Mutating a minibinder against DNA polymerase III subunit psi

The target is DNA polymerase III subunit psi from Chitinophagaceae, or possibly one domain of it: MTDFPRILNTEIIDTEIDIFWQNDHIAMPDMSPRKVLIVTTQHNENSAEQAQLNKIINACKLTAEQYNIIQVATGKQVAWHQIKNTIQPENVLLFGVHPNQLGVSALFRLNSINHFDGAKWIPTLSLQELEQQPQAKKDLWSNALKPIFADQQ

The starting design is a 94-residue minibinder: SPEPVRSPEDLGLDPDADFELYFKAGSIVLHMSWSADDRQFAFQFLGRHPLFAGVTIEAFKDGDDLIHVAIKPETGATLKLRTPIADVRAVLAQ

Co-folded model of the target and the binder:
């Protein structure tokens, strides 16, 4: 592992606006570092979406001390680098949340393990869509969740 | 006309090796990485800006000499960063 980031100074061209990066914090209240990050669209505690998520959590044999949940509203974003620096996940599960809502531009393979920035990324359908699409749920399990959470034993 | 960078080979780099680097232009810092296992590029900004919600980031090769990294928000103007390909190879060779 190199101790020095590889930085290449460059210039901005072909821009019509003066763009500044702002550190626009979305509060991450008192989250502890945990190995698994679950990122979902918004849903209520008593929703069918939460029931589906609980089934997935149980199938993965995850206890409450092993994961954090972040819900991302439509049109909102949370910076991945802030998440990484705060809670240090090794596995990132995206339920109906596009990576660009975390500031990541990549053509990740759906229902598959993708390696990025020191973590395994598993983008999948929303919890609502997974409830309605049994084959997609099977693909998520077979191609990503089972290899990570079940086949170690 | 510029062509998409699809693999490290387009930059004279080994596609079987992981790599990452940071492009810095004023206050903008862009992380570019290649996963050899996944055979894909990924980009992120270090930070968040409301105009970049839903942005697409792509790298383009302009001839054999230059890489352009285009940042396309859902609305508004495209931002471009420009760098010699030789500089990319040099920084990664350290």
């Amino acid at each position: 592992m190199t101790d020095f980031p590889r930085i290449l100074n460059t210039e901005i061209i072909d821009t019509e606006i003066d763009i500044f990066w702002q550190n626009d914090h979305i509060a991450m209240p008192d989250m502890s570092p945990r190995k698994v990050l679950i990122v979902t669209t918004q849903h209520n505690e008593n929703s069918a979406e939460q029931a589906q998520l609980n089934k997935i959590i149980n199938a993965c044999k995850l206890t409450a001390e092993q994961y954090n949940i972040i819900q991302v509203a439509t049109g909102k974003q949370v910076a991945w680098h802030q998440i990484k620096n705060t809670i240090q996940p090794e596995n990132v599960l995206l339920f109906g949340v596009h990576p660009n809502q975390l500031g990541v531009s990549a053509l990740f393979r759906l229902n598959s393990i993708n390696h990025f920035d020191g973590a395994k990324w598993i983008p999948t359908l929303s919890l609502q869509e997974l409830e309605q699409q049994p084959q997609a749920k099977k693909d998520l399990w077979s191609n990503a969740l089972k290899p990570i959470f079940a086949d170690q034993q | 006309s510029p062509e998409p960078v699809r693999s490290p080979e387009d930059l004279g780099l080994d596609p079987d090796a992981d790599f990452e680097l940071y492009f810095k232009a004023g206050s903008i810092v862009l992380h570019m990485s290649w996963s050899a296992d996944d055979r894909q590029f990924a980009f992120q900004f270090l930070g968040r800006h409301p105009l970049f919600a839903g942005v697409t980031i792509e790298a383009f090769k302009d001839g054999d000499d230059l890489i352009h990294v285009a940042i396309k928000p859902e609305t508004g103007a495209t931002l471009k960063l420009r760098t010699p390909i030789a500089d990319v190879r040099a920084v990664l060779a350290q």

The site includes the target's stretch from Arg6 to Thr15, which pairs backbone to backbone with the binder's first and sixth strands. The binder's third strand meets the target's Ser105, Phe108 and Asn114 to Asp117, and the following loop reaches the target's Trp21 and His81. All structures and binding effects here come from computation, not measurement. Each mutant is built on the working design, the best so far.

How would you rate glutamine in place of Ile57 with isoleucine in place of Leu79: helpful, harmful or neutral? Very harmful, by prediction. Gln57, in the fourth strand, keeps the old contacts with the target's Ser105. In the sixth strand, Leu79 lies against the target's Ile12 and Thr15, whereas Ile79 meets its Phe20. Branching nearer the backbone may spoil the fit, though either mutation could be responsible.

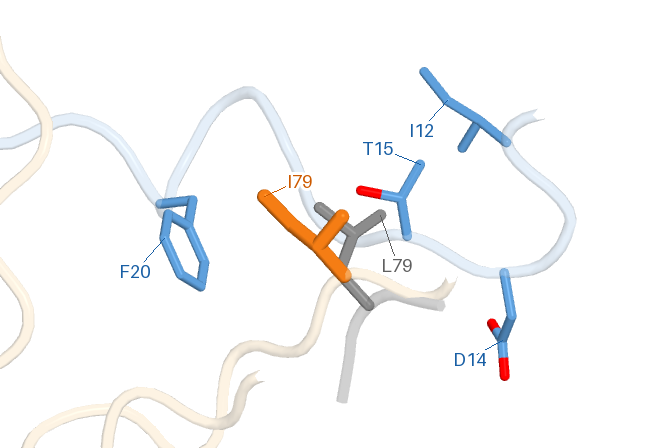
Isoleucine in place of Leu79, with the old side chain gray, the new one orange and the target's Ile12, Asp14, Thr15 and Phe20 blue. Only one of the repeated predictions is pictured each time, with dashes for its possible hydrogen bonds; the text goes by what most predictions agree on, which may be fewer bonds.

What happens to binding with leucine in place of His31? It is predicted to deteriorate. This second-strand histidine only grazes the target's Phe116 and Asp117, while leucine presses against both. A greasy group may suit the aspartate poorly, and the binder also loses contacts with the target's Ile7, Ile12 and Trp21.

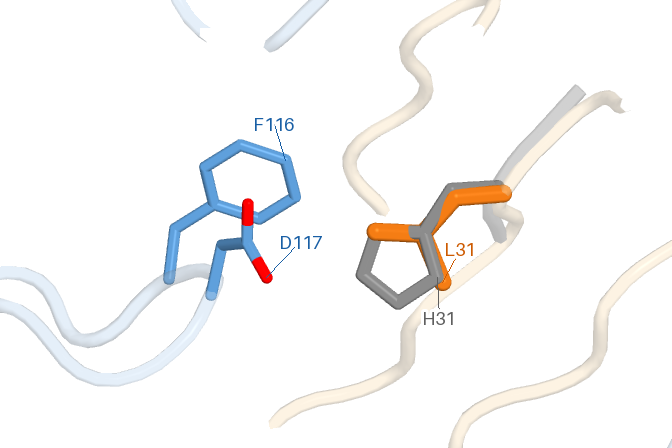
Leucine in place of His31, beside the target's Phe116 and Asp117.

Where does a mutant with serine in place of Gly47 and asparagine in place of Gly54 stand against the working design? Far behind, with no reliable modelled pose. These loop glycines skim the target, the first at Trp21 and His81, the second at Asn100. Glycine permits tight turns, so one or both replacements may strain the loop.

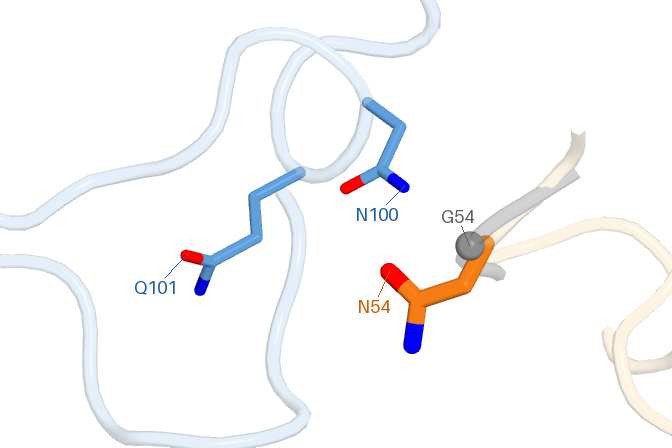
Asparagine in place of Gly54, near the target's Asn100 and Gln101.

Is binding gained or reduced with glutamate in place of Lys80? Gained, the prediction says, and the mutation stays. Lys80, in the sixth strand, pairs its backbone with the target's Ile13 and forms a salt bridge with its Asp14. With glutamate the pose shifts: Glu80 pairs with the target's Arg6 and Leu8, while the binder's Tyr22 moves to the target's Ile13. Repulsion from that aspartate might encourage the swap, but it is unclear why the result is favored.

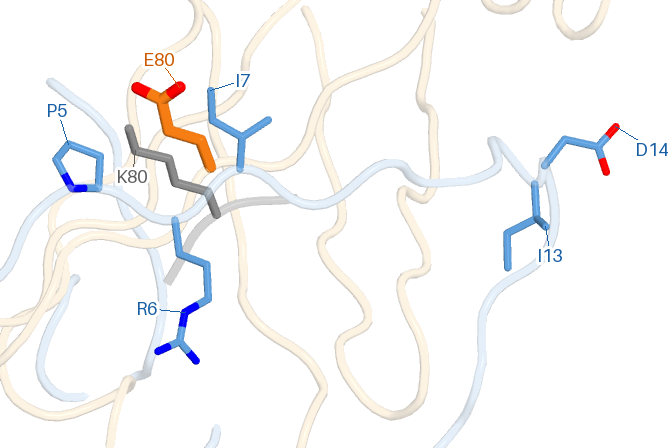
Glutamate in place of Lys80, with the target's Pro5, Arg6, Ile7, Ile13 and Asp14.

True or false: aspartate in place of Glu20 with arginine in place of Gln40 raises predicted affinity? True, and both are carried forward. Glu20, in the first strand, sits near the like charge of the target's Asp117, and the shorter aspartate makes no lasting contact. In the third strand, Gln40 hydrogen-bonds to the target's Asn114, whereas Arg40 lies against the target's Phe108 and bonds to its His115 backbone. Less repulsion, longer reach or both could help.

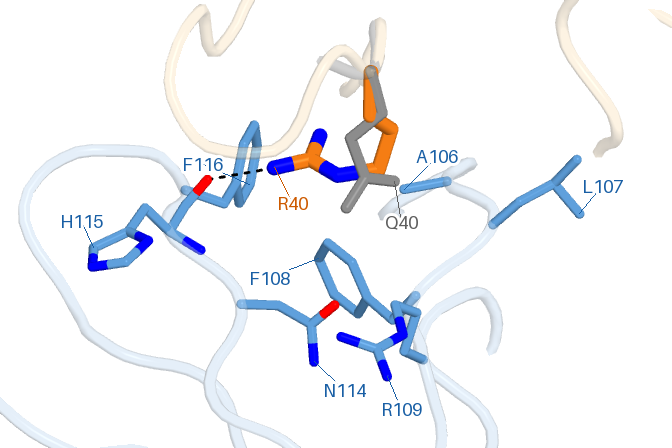
Arginine in place of Gln40, near the target's Phe108, Asn114 and His115.

Is binding better after arginine in place of Gln40's fellow third-strand neighbors are left alone, with arginine in place of His49 and valine in place of Thr78? Better, by prediction, and this becomes the working design. Neither residue at loop position 49 holds a steady contact. Valine gives up the loop threonine's contacts with the target's Pro5 and Arg6, while the binder's Ser33 gains one with the target's Phe116. These changes do not readily explain the gain.

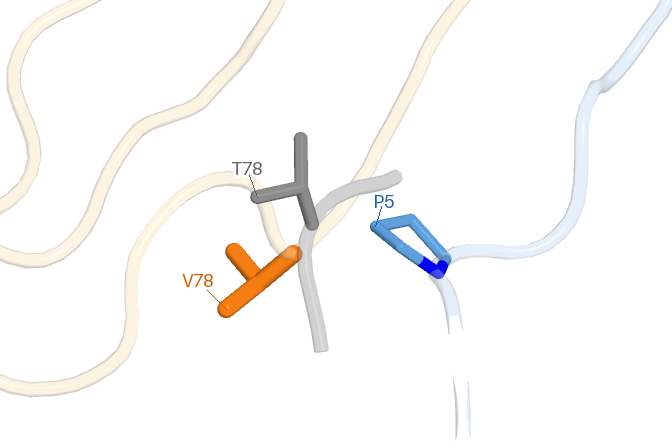
Valine in place of Thr78, with the target's Pro5.

Does aspartate in place of Arg48 help, hurt or make no difference? It hurts predicted binding. The loop arginine just brushes the target's Gln82, and aspartate finds no regular partner. The cost may be indirect: the binder's Arg40 loses its bond to the target's His115 and approaches the like charge of the target's Arg109.

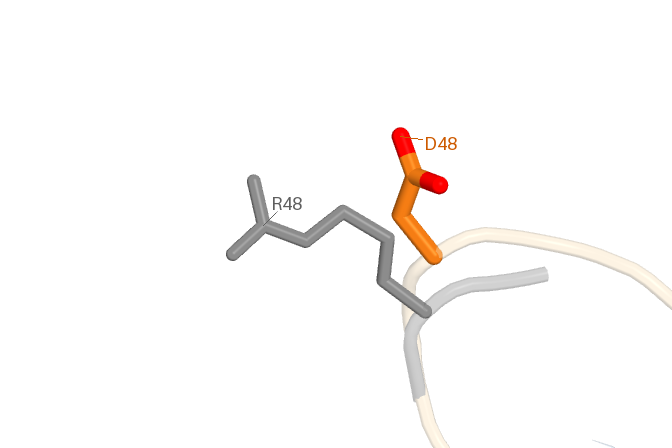
Aspartate in place of Arg48, with the old binder laid onto the new pose and no target residue close enough to draw.

What becomes of binding with aspartate in place of Tyr22, glutamine in place of Arg40, valine in place of Ile57 and threonine in place of Val78? It is predicted to fall steeply, with no dependable pose. Arg40 and Ile57 contact the target in the working design, while Tyr22 and Val78 have no steady partners. Aspartate favors strands poorly and might unsettle the first one, but no single mutation can be blamed.

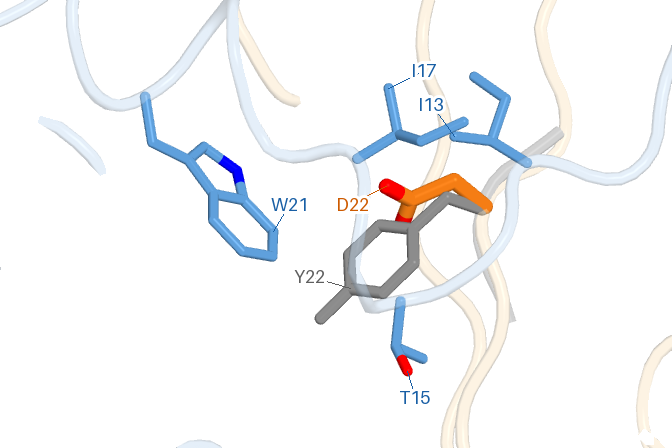
Aspartate in place of Tyr22, laid onto the earlier pose near the target's Ile13, Thr15, Ile17 and Trp21.

Where does glutamine in place of His31 with aspartate in place of Arg48 stand? Behind the working design in predicted binding. His31 now rests on the target's Phe116, and glutamine trades that for a hydrogen bond to its Asp117. Asp48 bonds through its backbone to the target's Gln82. The new bonds bring no net benefit, and since Asp48 alone also falls behind, glutamine's share is uncertain.

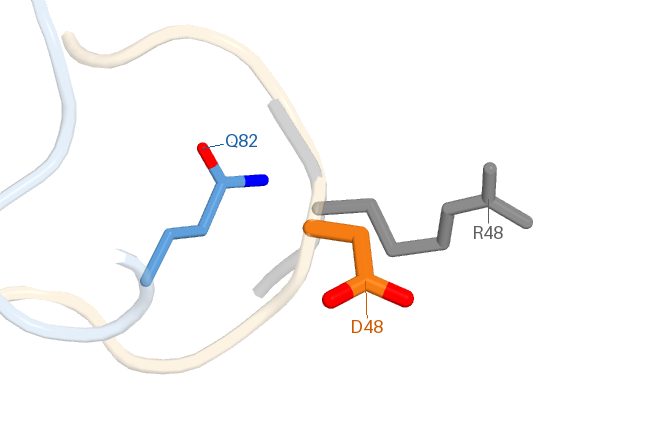
Aspartate in place of Arg48 by the target's Gln82, with the old binder laid onto the new pose.

Is binding gained or reduced with lysine in place of Pro50 and isoleucine in place of Leu79? Reduced, in the prediction. Neither residue at loop position 50 contacts the target consistently. Ile79 reaches the target's Leu8 where leucine has no steady partner, but the pose shifts and the binder's Phe23 leaves the target's Thr10. Losing proline's stiffness may matter, as may isoleucine's shape.

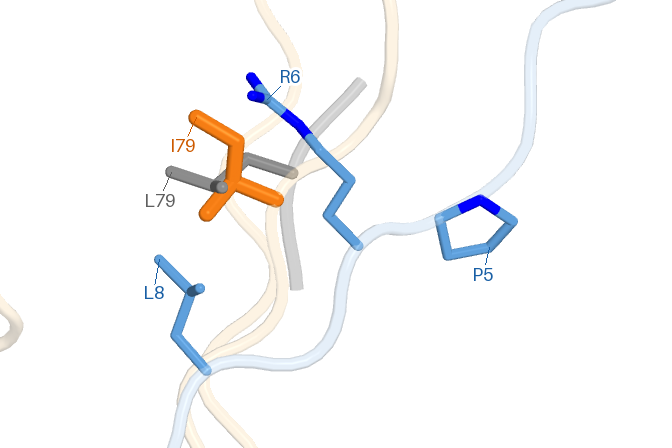
Isoleucine in place of Leu79, near the target's Pro5, Arg6 and Leu8.

True or false: predicted affinity rises with aspartate in place of Arg48, proline in place of Phe52, threonine in place of Val78 and alanine in place of Val91? True, and all four enter the working design. Asp48 and Pro52 touch the target only lightly, near its Gln82 and Gln77. Unlike the valines they replace, Thr78 bonds through its backbone to the target's Thr15, and Ala91, in the helix, to its Arg6. The strands again pair as they do at the start. Proline may reshape the loop and alanine may let the helix approach, but the credit belongs to the set, which includes a mutation that hurts alone.

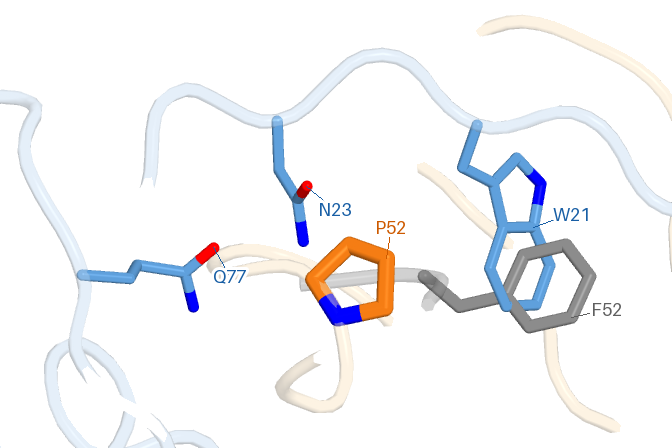
Proline in place of Phe52 near the target's Trp21, Asn23 and Gln77, with the old binder laid onto the new pose.

Is binding better after putting arginine in place of Ala42, or not? No, it is predicted to be far worse, and no trustworthy pose emerges. This third-strand alanine sits against the target's Phe116, probably leaving too little room for a long, charged side chain.

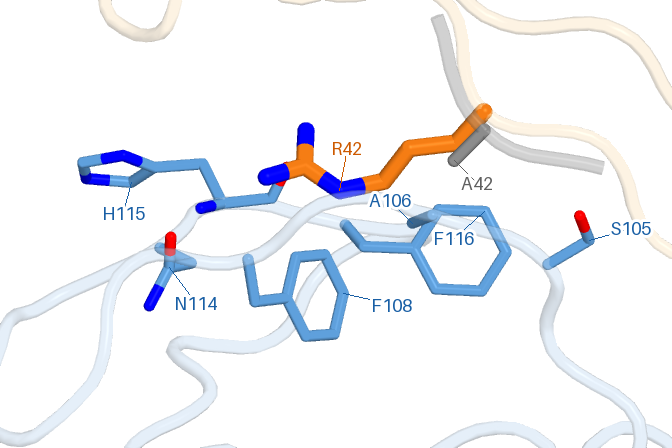
Arginine in place of Ala42, laid onto the earlier pose near the target's Ser105, Phe108 and Phe116.

How would you rate leucine in place of Lys24 with leucine in place of Asp38? About neutral by prediction, so neither is kept. Leu24, in the first strand, retains backbone bonds to the target's Leu8 and Thr10 but loses contact with its Ile7. Leu38 trades the loop aspartate's hydrogen bonds to the target's His115 for contact with its Phe108 and Arg109, which also forms a salt bridge with the binder's Asp37. Gains and losses may cancel.

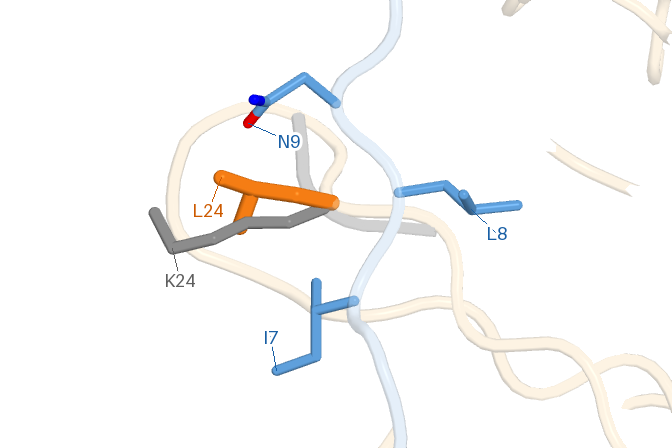
Leucine in place of Lys24, beside the target's Ile7, Leu8 and Asn9.

What happens with isoleucine in place of Leu46 and glycine in place of Arg49? Predicted binding deteriorates. Ile46 keeps the loop's contact with the target's His81 and adds its Phe4. Arg49 now lies on the target's Trp21 and bonds to its backbone, whereas glycine scarcely reaches it. That loss is a plausible cause, though it is not isolated.

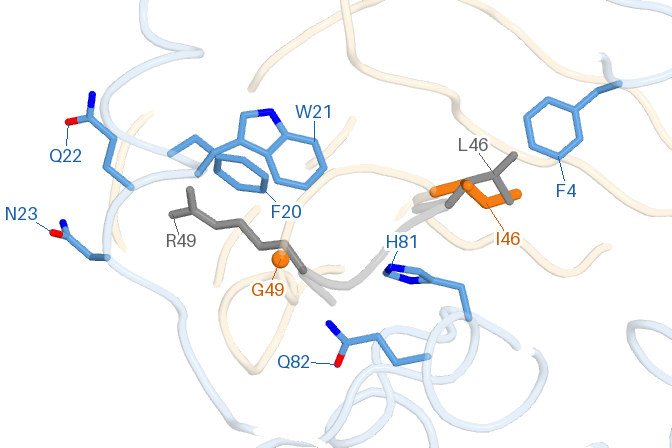
Isoleucine in place of Leu46 and glycine in place of Arg49, near the target's Phe4, Trp21 and His81.

Where does a mutant with leucine in place of Pro50 and phenylalanine in place of Ala53 stand? Far behind in predicted binding. Pro50 nestles among the target's His25, Gln77 and Ala79, and Ala53 touches its Asn100. The pose shifts, with leucine meeting the target's Trp21 and Asn23, and phenylalanine its Gln77 and Gln101. Extra bulk may push this close-fitting loop out of place.

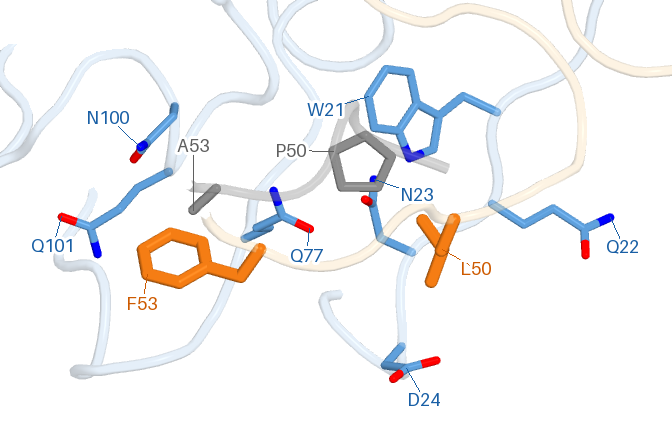
Leucine in place of Pro50 and phenylalanine in place of Ala53 near the target's Trp21, Gln77 and Asn100, with the old binder laid onto the new pose.

Is binding gained or reduced with methionine in place of Phe43 and arginine in place of Leu46? Greatly reduced, by prediction. Met43 keeps the third strand's backbone pairing with the target's Ser105, and Arg46 still touches its His81. The binder loses some contacts with the target's Thr10 and Asn114, but the contacts leave so large a drop unexplained.

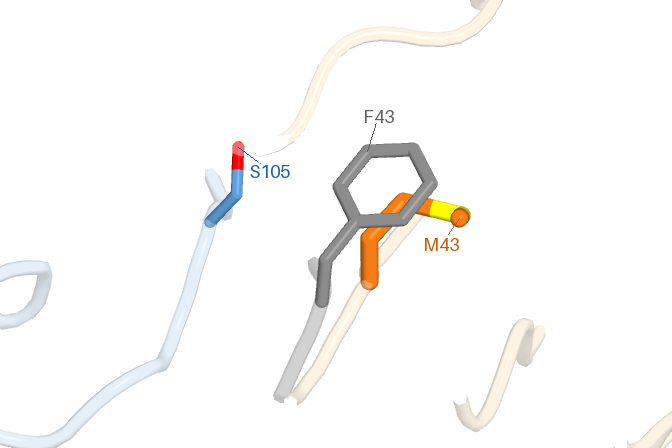
Methionine in place of Phe43, beside the target's Ser105.

The best design overall carries Asp20, Arg40, Asp48, Arg49, Pro52, Glu80 and Ala91, with Thr78 restored. It is predicted to bind far better than the start, through a confidently modelled interface: SPEPVRSPEDLGLDPDADFDLYFKAGSIVLHMSWSADDRRFAFQFLGDRPLPAGVTIEAFKDGDDLIHVAIKPETGATLELRTPIADVRAALAQ

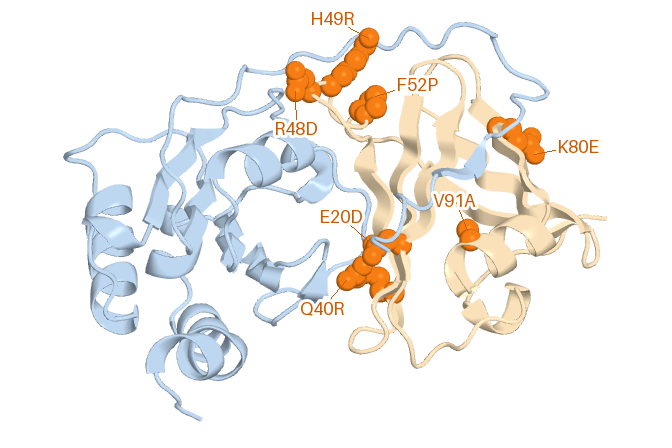
The final complex, with the target pale blue, the binder pale orange and side chains that differ from the start as orange spheres.

The predictions favor a binder that pairs backbones with this target: binder positions 22 and 24 with the target's Arg6, Leu8 and Thr10, positions 80 and 82 with its Ile13 and Glu11, and position 43 with its Ser105. The binder's hydrophobic Phe23 and Leu79 lie against the same stretch that runs from the target's Arg6 to Thr15, and the binder's Arg82 forms a salt bridge with the target's Glu11. Near the target's Phe116, the predictions favor a small residue at binder position 42 and histidine over leucine at 31. The favored design also sets Arg40 and Arg49 against the target's Phe108 and Trp21, and keeps a compact loop with Gly47, Pro50, Ala53 and Gly54, though these positions are only tested in combinations.

The clearest thing to avoid is arginine at binder position 42. Mutants that enlarge the small loop residues, put isoleucine at 79, or replace Phe43 and Leu46 together also fare poorly in the predictions. Asp48 is favored only alongside the mutations that arrive with it, and an added contact alone is no assurance of better predicted binding.